# Fitting a nanobody to a PRC-barrel protein

How do you cover a surface that mixes oily side chains with charged ones? Burying the first kind is usually favorable, while burying the second without a partner is costly. That is the problem posed by this site on a PRC-barrel domain-containing protein from a Euryarchaeota archaeon.

The target: MRELQRRWRNTIRIDEKLYAPDELRDRAVLDNDGADIGNVIGLVKLKRTYKGLVIRPHFRMKTKYNLPETIIVPVGQLSRTTARLDEIILKCSAKRLTTLPSYLKLNSNDVSFDDE

The starting nanobody: QVQLVESGGGLVQAGGSLRLSCAASGNISDLRTMGWYRQTPGSQRELVATIGALGNTYAGNTNYVDSVKGRFTISGDNAKNTVYLQMSSLKPEDTAVYYCNLLDWDWDSADPDDYWGQGTQVTVSS

The two are predicted to dock like this:
């Protein structure tokens, strides 16, 4: 029972589907108008729960919006996946992403936040 | 239930400096964006500067409108939930009401909560 509960906690829900972290890496991320933002390079874990994605924007998007090397997208902004390509669709626009916090990246692995 | 208290506005000569402060209080999540917008009569509010916050540590993610780059600096004290806008080399065109803004990017919510201060007047005389 505890091992099964641990496995379900190690997933991210997008709409009605559950994903393991490895299933999300490298997926394309699109804004709510279909603009191709970038790719998933990692996840954000708060305590024992995955709470968001770390995205590397494409060069064009970084140039257009002056985005940093990485951005954090909280799980609440994940709308759905596309059926054919399993792309991740956001609930917000690329422009609104410029207001999200980001990391100055020291590496591109998963990140964890411990709230002491 | 979040409150934003601005201070630091006023009248200043062109070329002068001002520092705006915005203190946030209430129940604010770990993932948030704070910043400053400005508005002149007859225009929409314009983004001036934003800074991201994650827990008690900022990631250094700042954004500026082009017209203030090199002149304005946004910074934050996450332990106090306070942000500052250091304005230097002020021009008459910077005259506006400056509003503090907080976006609370609740990890699990689709819509961030959007909070605004009452505004503080900045007037730059020639």
């Amino acid at each position: 029972m505890r091992e099964l509960q641990r496995r379900w906690r190690n997933t991210i829900r997008i709409d009605e589907k559950l994903y393991a972290p490895d299933e999300l890496r490298d997926r394309a991320v699109l804004d709510n108008d279909g603009a191709d933002i970038g790719n998933v390079i990692g996840l954000v874990k708060l305590k024992r729960t995955y709470k968001g994605l770390v995205i590397r924007p494409h060069f064009r998007m970084k140039t257009k919006y002056n985005l940093p090397e990485t951005i954090i997208v909280p799980v609440g902004q994940l709308s759905r996946t596309t059926a054919r390509l399993d792309e991740i669709i956001l609930k917000c626009s690329a422009k609104r992403l410029t207001t999200l916090p980001s990391y100055l990246k020291l590496n591109s692995n998963d990140v964890s936040f411990d709230d002491e | 239930q979040v409150q934003l208290v601005e201070s630091g506005g006023g009248l200043v000569q062109a070329g002068g400096s001002l520092r705006l402060s915005c203190a946030a209080s209430g129940n604010i999540s770990d993932l948030r964006t704070m910043g400053w917008y400005r508005q002149t009569p007859g225009s929409q509010r314009e983004l001036v500067a934003t800074i991201g916050a994650l827990g008690n540590t900022y990631a250094g993610n700042t954004n500026y409108v082009d017209s203030v780059k090199g002149r304005f600096t946004i910074s934050g004290d996450n332990a106090k939930n306070t942000v500052y806008l250091q304005m230097s080399s002020l021009k008459p065109e910077d005259t506006a009401v400056y509003y503090c803004n907080l976006l609370d990017w609740d990890w699990d919510s689709a819509d961030p909560d959007d909070y605004w201060g009452q505004g503080t007047q900045v007037t730059v005389s020639s």

All structures and outcomes here are model predictions, so experiments might disagree. Residues are numbered sequentially, without an antibody scheme. Each step mutates the nanobody's best version so far, the parent sequence.

## Step 1

Which way does predicted binding move with tyrosines in place of Leu31 and Ser109? Downward. Leu31 in CDR1 rests on the target's Pro74 and Pro101, while Ser109 in CDR3 grazes its Gly76 and Gln77. The rings may be too bulky, but the variant has no reliable pose to check.

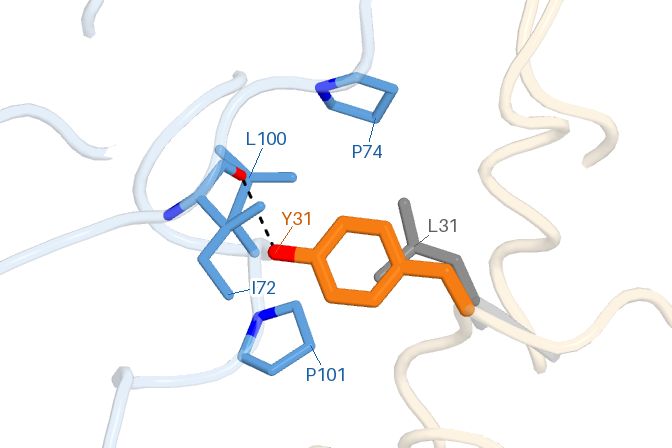
Tyrosine in place of Leu31 near target Pro74 and Pro101, with the old side chain gray, the new orange and the target blue. Only one of the repeated predictions is pictured each time, with dashes for its possible hydrogen bonds; the text follows the consensus of the predictions, so the two can differ.

## Step 2

Would leucine in place of Ala53, lysine in place of Leu54 and valine in place of Asp108 be a gain or a loss? A large predicted loss, with no dependable pose. Leu54 in CDR2 lies against target Tyr103 and Phe113, an awkward home for a charge. Valine also cannot keep Asp108's salt bridge to target Lys51.

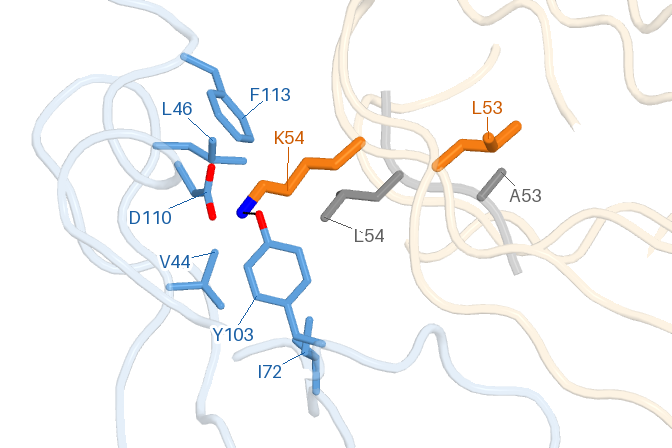
Lysine in place of Leu54 and leucine in place of Ala53, near target Tyr103 and Phe113.

## Step 3

How do aspartate in place of Thr33 and arginine in place of Ser109 change binding? They erode it badly in the model, leaving the pose uncertain. Thr33 touches target Thr99 and hydrogen-bonds to its backbone. Aspartate lacks threonine's donor hydroxyl, which may matter, though arginine could also be responsible.

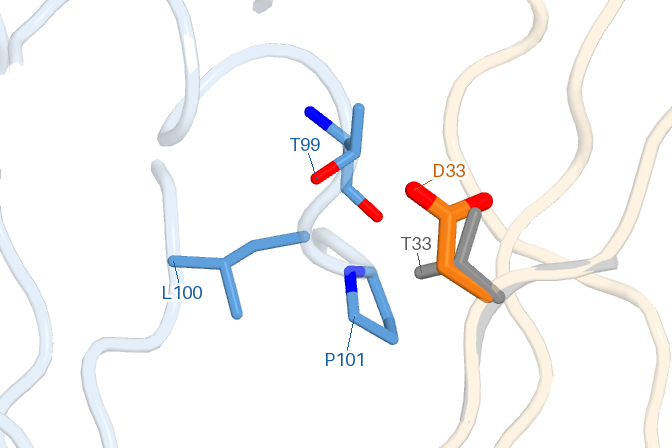
Aspartate in place of Thr33, overlaid on the parent's pose near target Thr99.

## Step 4

With arginine in place of Leu54, leucine in place of Trp107 and tyrosine in place of Pro112, is predicted binding tighter? No, far weaker, with no settled pose. Trp107 in CDR3 spans target Val44, Lys51, Ile72 and Pro74, and leucine probably covers less. Position 54 also gains a charge beside aromatic rings.

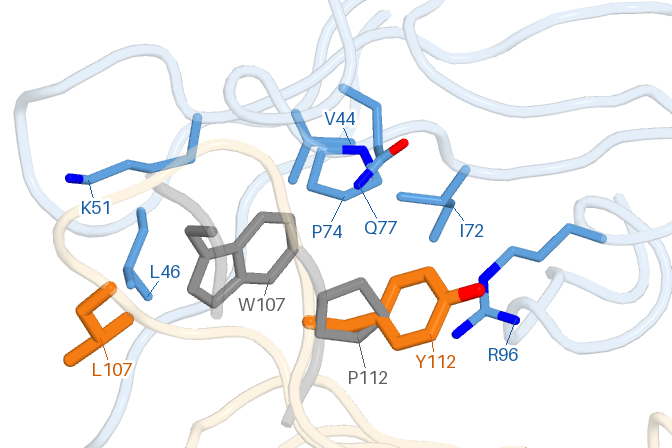
Leucine in place of Trp107 and tyrosine in place of Pro112, overlaid on the parent's pose near target Ile72, Pro74 and Arg96.

## Step 5

Where does predicted binding go with glutamate in place of Trp105 and phenylalanine in place of Asp111? Sharply down. Trp105 leans on target Gln77, Arg96 and Leu100, while Asp111 only brushes Gln77. Burying a carboxylate near that leucine could be costly, but no trustworthy pose emerges.

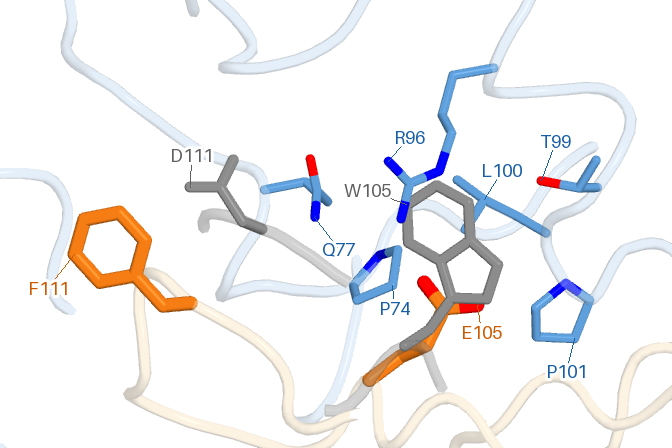
Glutamate in place of Trp105 and phenylalanine in place of Asp111, near target Arg96 and Leu100.

## Step 6

Are leucine in place of Gly52 and valine in place of Leu54 a gain or a loss? A predicted loss, with the pose unresolved. Gly52 skims target Pro101, where leucine may not fit, and the shorter valine may fall short of target Tyr103 and Phe113.

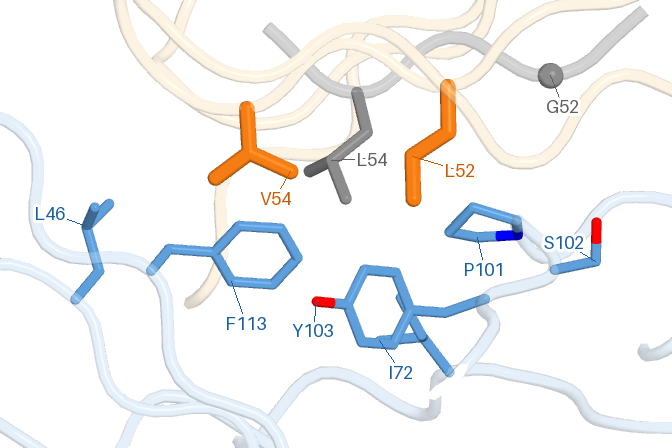
Valine in place of Leu54 and leucine in place of Gly52, near target Pro101, Tyr103 and Phe113.

## Step 7

What do phenylalanine in place of Arg32 and leucine in place of Thr33 do? They weaken modelled binding. Phe32, like the arginine, hardly reaches target Pro101, and Leu33 loses the hydrogen bond to target Thr99. The nanobody shifts, trading its salt bridge with target Lys51 for one between its Asp111 and target Arg96.

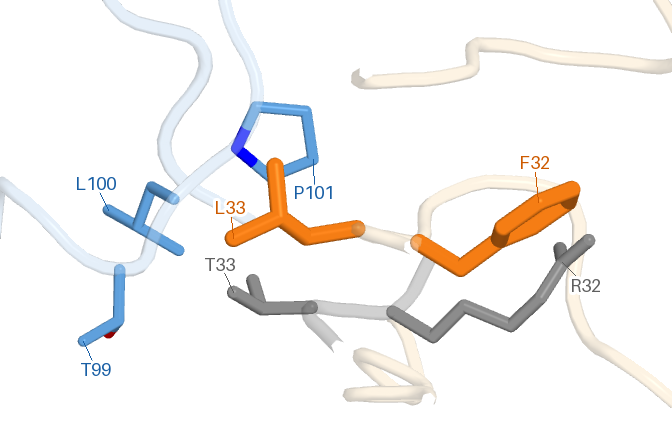
Leucine in place of Thr33 and phenylalanine in place of Arg32, near target Thr99 and Pro101.

## Step 8

Do glutamine in place of Leu103 and methionine in place of Trp105 tighten binding? No, it is predicted to stay about level. Position 103 remains peripheral, while Met105 settles onto target Pro74 and Pro101. The pose shifts, with the same salt bridge trade and Thr33's hydrogen bond gone. Apparently Trp105 is replaceable.

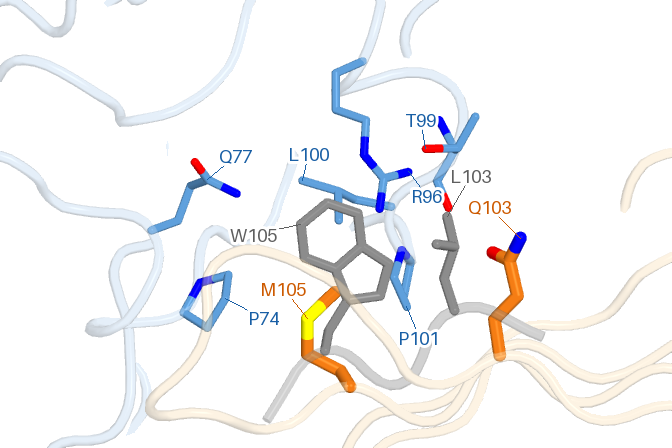
Methionine in place of Trp105 and glutamine in place of Leu103, near target Pro74, Arg96 and Pro101.

## Step 9

Which way do proline in place of Ala53 and glycine in place of Leu54 push predicted binding? Steeply downward, without a credible pose. Glycine offers no side chain to target Tyr103 and Phe113, and both mutations could reshape CDR2.

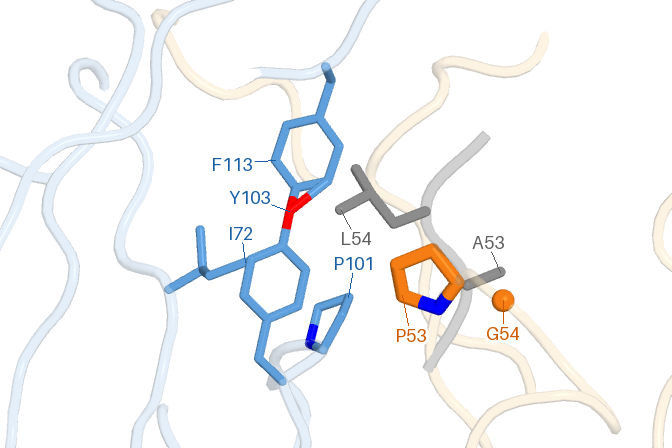
Glycine in place of Leu54 and proline in place of Ala53, overlaid on the parent's pose near target Tyr103 and Phe113.

## Step 10

Would leucine in place of Gly52 and asparagine in place of Asp108 help or hurt? They are predicted to hurt, and the pose is unclear. Asparagine keeps aspartate's shape but drops the charge that pairs with target Lys51. Crowding at position 52 is equally plausible.

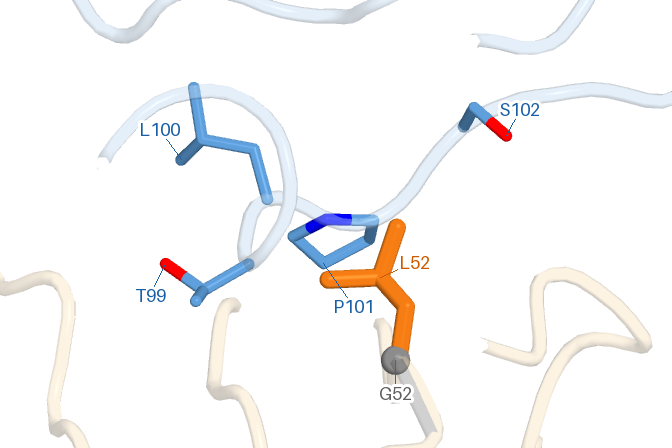
Leucine in place of Gly52, overlaid on the parent's pose near target Pro101.

## Step 11

How does binding respond to glutamate in place of Leu31, aspartate in place of Gly52 and tyrosine in place of Leu103? It falls heavily in the model, which finds no firm pose. Both acids would face target Pro101, whose nonpolar ring probably cannot repay the water they shed.

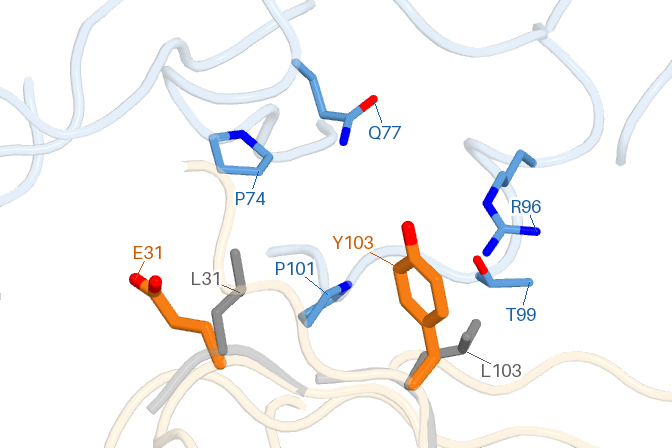
Glutamate in place of Leu31 and tyrosine in place of Leu103, overlaid on the parent's pose near target Pro74, Arg96 and Pro101.

## Step 12

With alanine in place of Gly52 and histidine in place of Tyr58, is predicted binding tighter? Yes. Ala52 nestles against target Pro101, suggesting room for a methyl group though perhaps little more. His58 meets target Tyr103, where the tyrosine had no lasting contact. Either could help, and both enter the parent sequence.

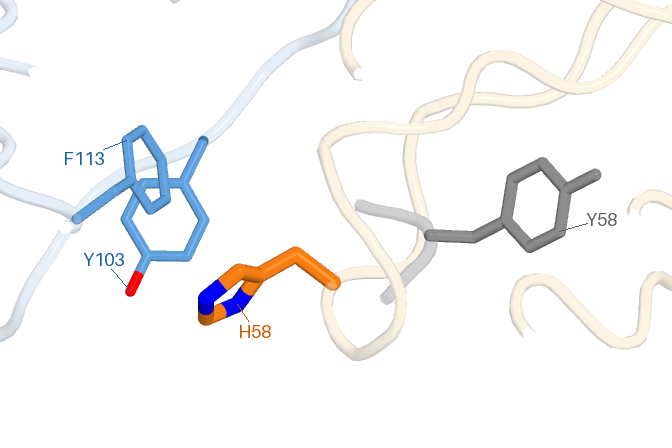
Histidine in place of Tyr58, near target Tyr103 and Phe113.

## Step 13

Which direction does predicted binding take with phenylalanine in place of Leu54 and isoleucine in place of Trp107? Downward. Ile107 merely grazes target Gly76, giving up tryptophan's broad packing and its backbone hydrogen bonds to target Val75 and Gly76. The pose shifts, Phe54 moves to target Val44 and Leu46, and Asp108's salt bridge breaks.

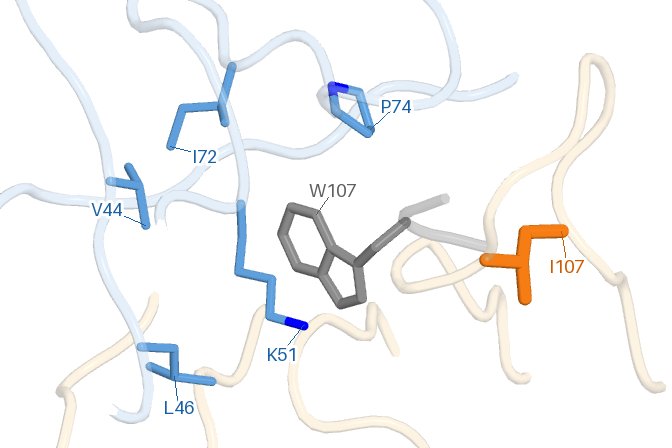
Isoleucine in place of Trp107, near target Val44, Lys51, Ile72 and Pro74.

## Step 14

Are glutamine in place of Trp105, lysine in place of Ser109 and phenylalanine in place of Asp111 a gain or a loss? A predicted gain, and all three are kept. In a shifted pose, Gln105 lies on target Pro74 and Pro101, and Phe111 meets target Cys92 and Arg96. Lys109 stays marginal, while Thr33's hydrogen bond and Ala52's packing disappear.

Phenylalanine may take over the surface that tryptophan vacates. It also appears in step 5, so its partners evidently matter, and neutral glutamine may suit position 105 better than glutamate.

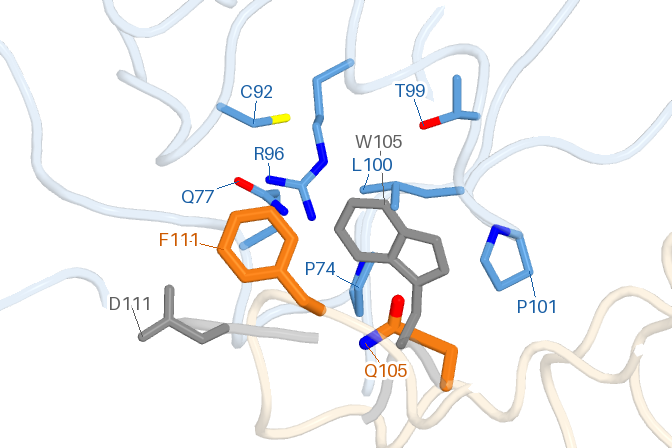
Glutamine in place of Trp105 and phenylalanine in place of Asp111, near target Pro74, Cys92, Arg96 and Pro101.

## Step 15

What do histidine in place of Asp30 and asparagine in place of Asp104 do? They boost predicted binding, and both are kept. Position 30 leaves target Leu46 to lie against Phe113 and hydrogen-bond to Glu116, an acid that aspartate would likely repel. Position 104 has no steady contact either way, so any contribution is unexplained. The nanobody's Asp108 again pairs with target Lys51.

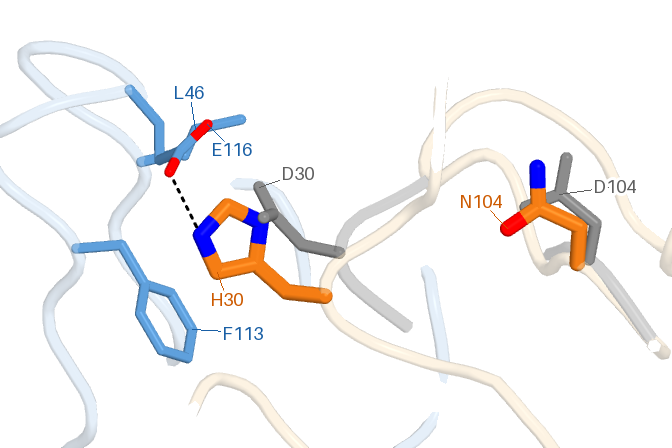
Histidine in place of Asp30 and asparagine in place of Asp104, with target Leu46, Phe113 and Glu116.

## What this target wants

The best design combines steps 12, 14 and 15. It is predicted to bind far better than the start, with a confidently modelled interface.

Its sequence: QVQLVESGGGLVQAGGSLRLSCAASGNISHLRTMGWYRQTPGSQRELVATIAALGNTHAGNTNYVDSVKGRFTISGDNAKNTVYLQMSSLKPEDTAVYYCNLLNQDWDKAFPDDYWGQGTQVTVSS

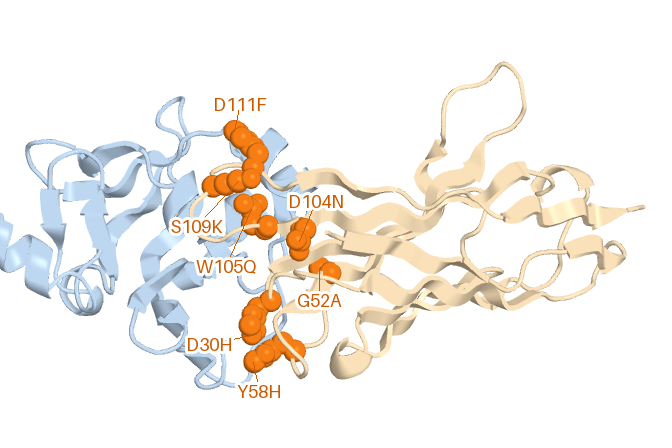
The final complex, with the target pale blue, the nanobody pale orange and the mutated side chains as orange spheres.

The predictions favor a nonpolar core with well-matched polar edges, although no mutation was tested alone. The nanobody's Trp107 supplies a broad ring and backbone hydrogen bonds around target Ile72 to Gly76. Its Leu54 covers target Ile72, Leu104, Val111 and Phe113, and every variant replacing either residue fares worse.

Leu31, Gln105 and Pro112 help surround target Pro101 with uncharged side chains, while Phe111 covers target Cys92, Arg96 and Leu100. At the edges, the model favors an acid at 108 for target Lys51 and a hydrogen-bonding ring at 30 for target Glu116.

The predictions argue against acids facing target Pro101, bulk at position 52, charge or a shorter side chain at 54, and a smaller residue at 107.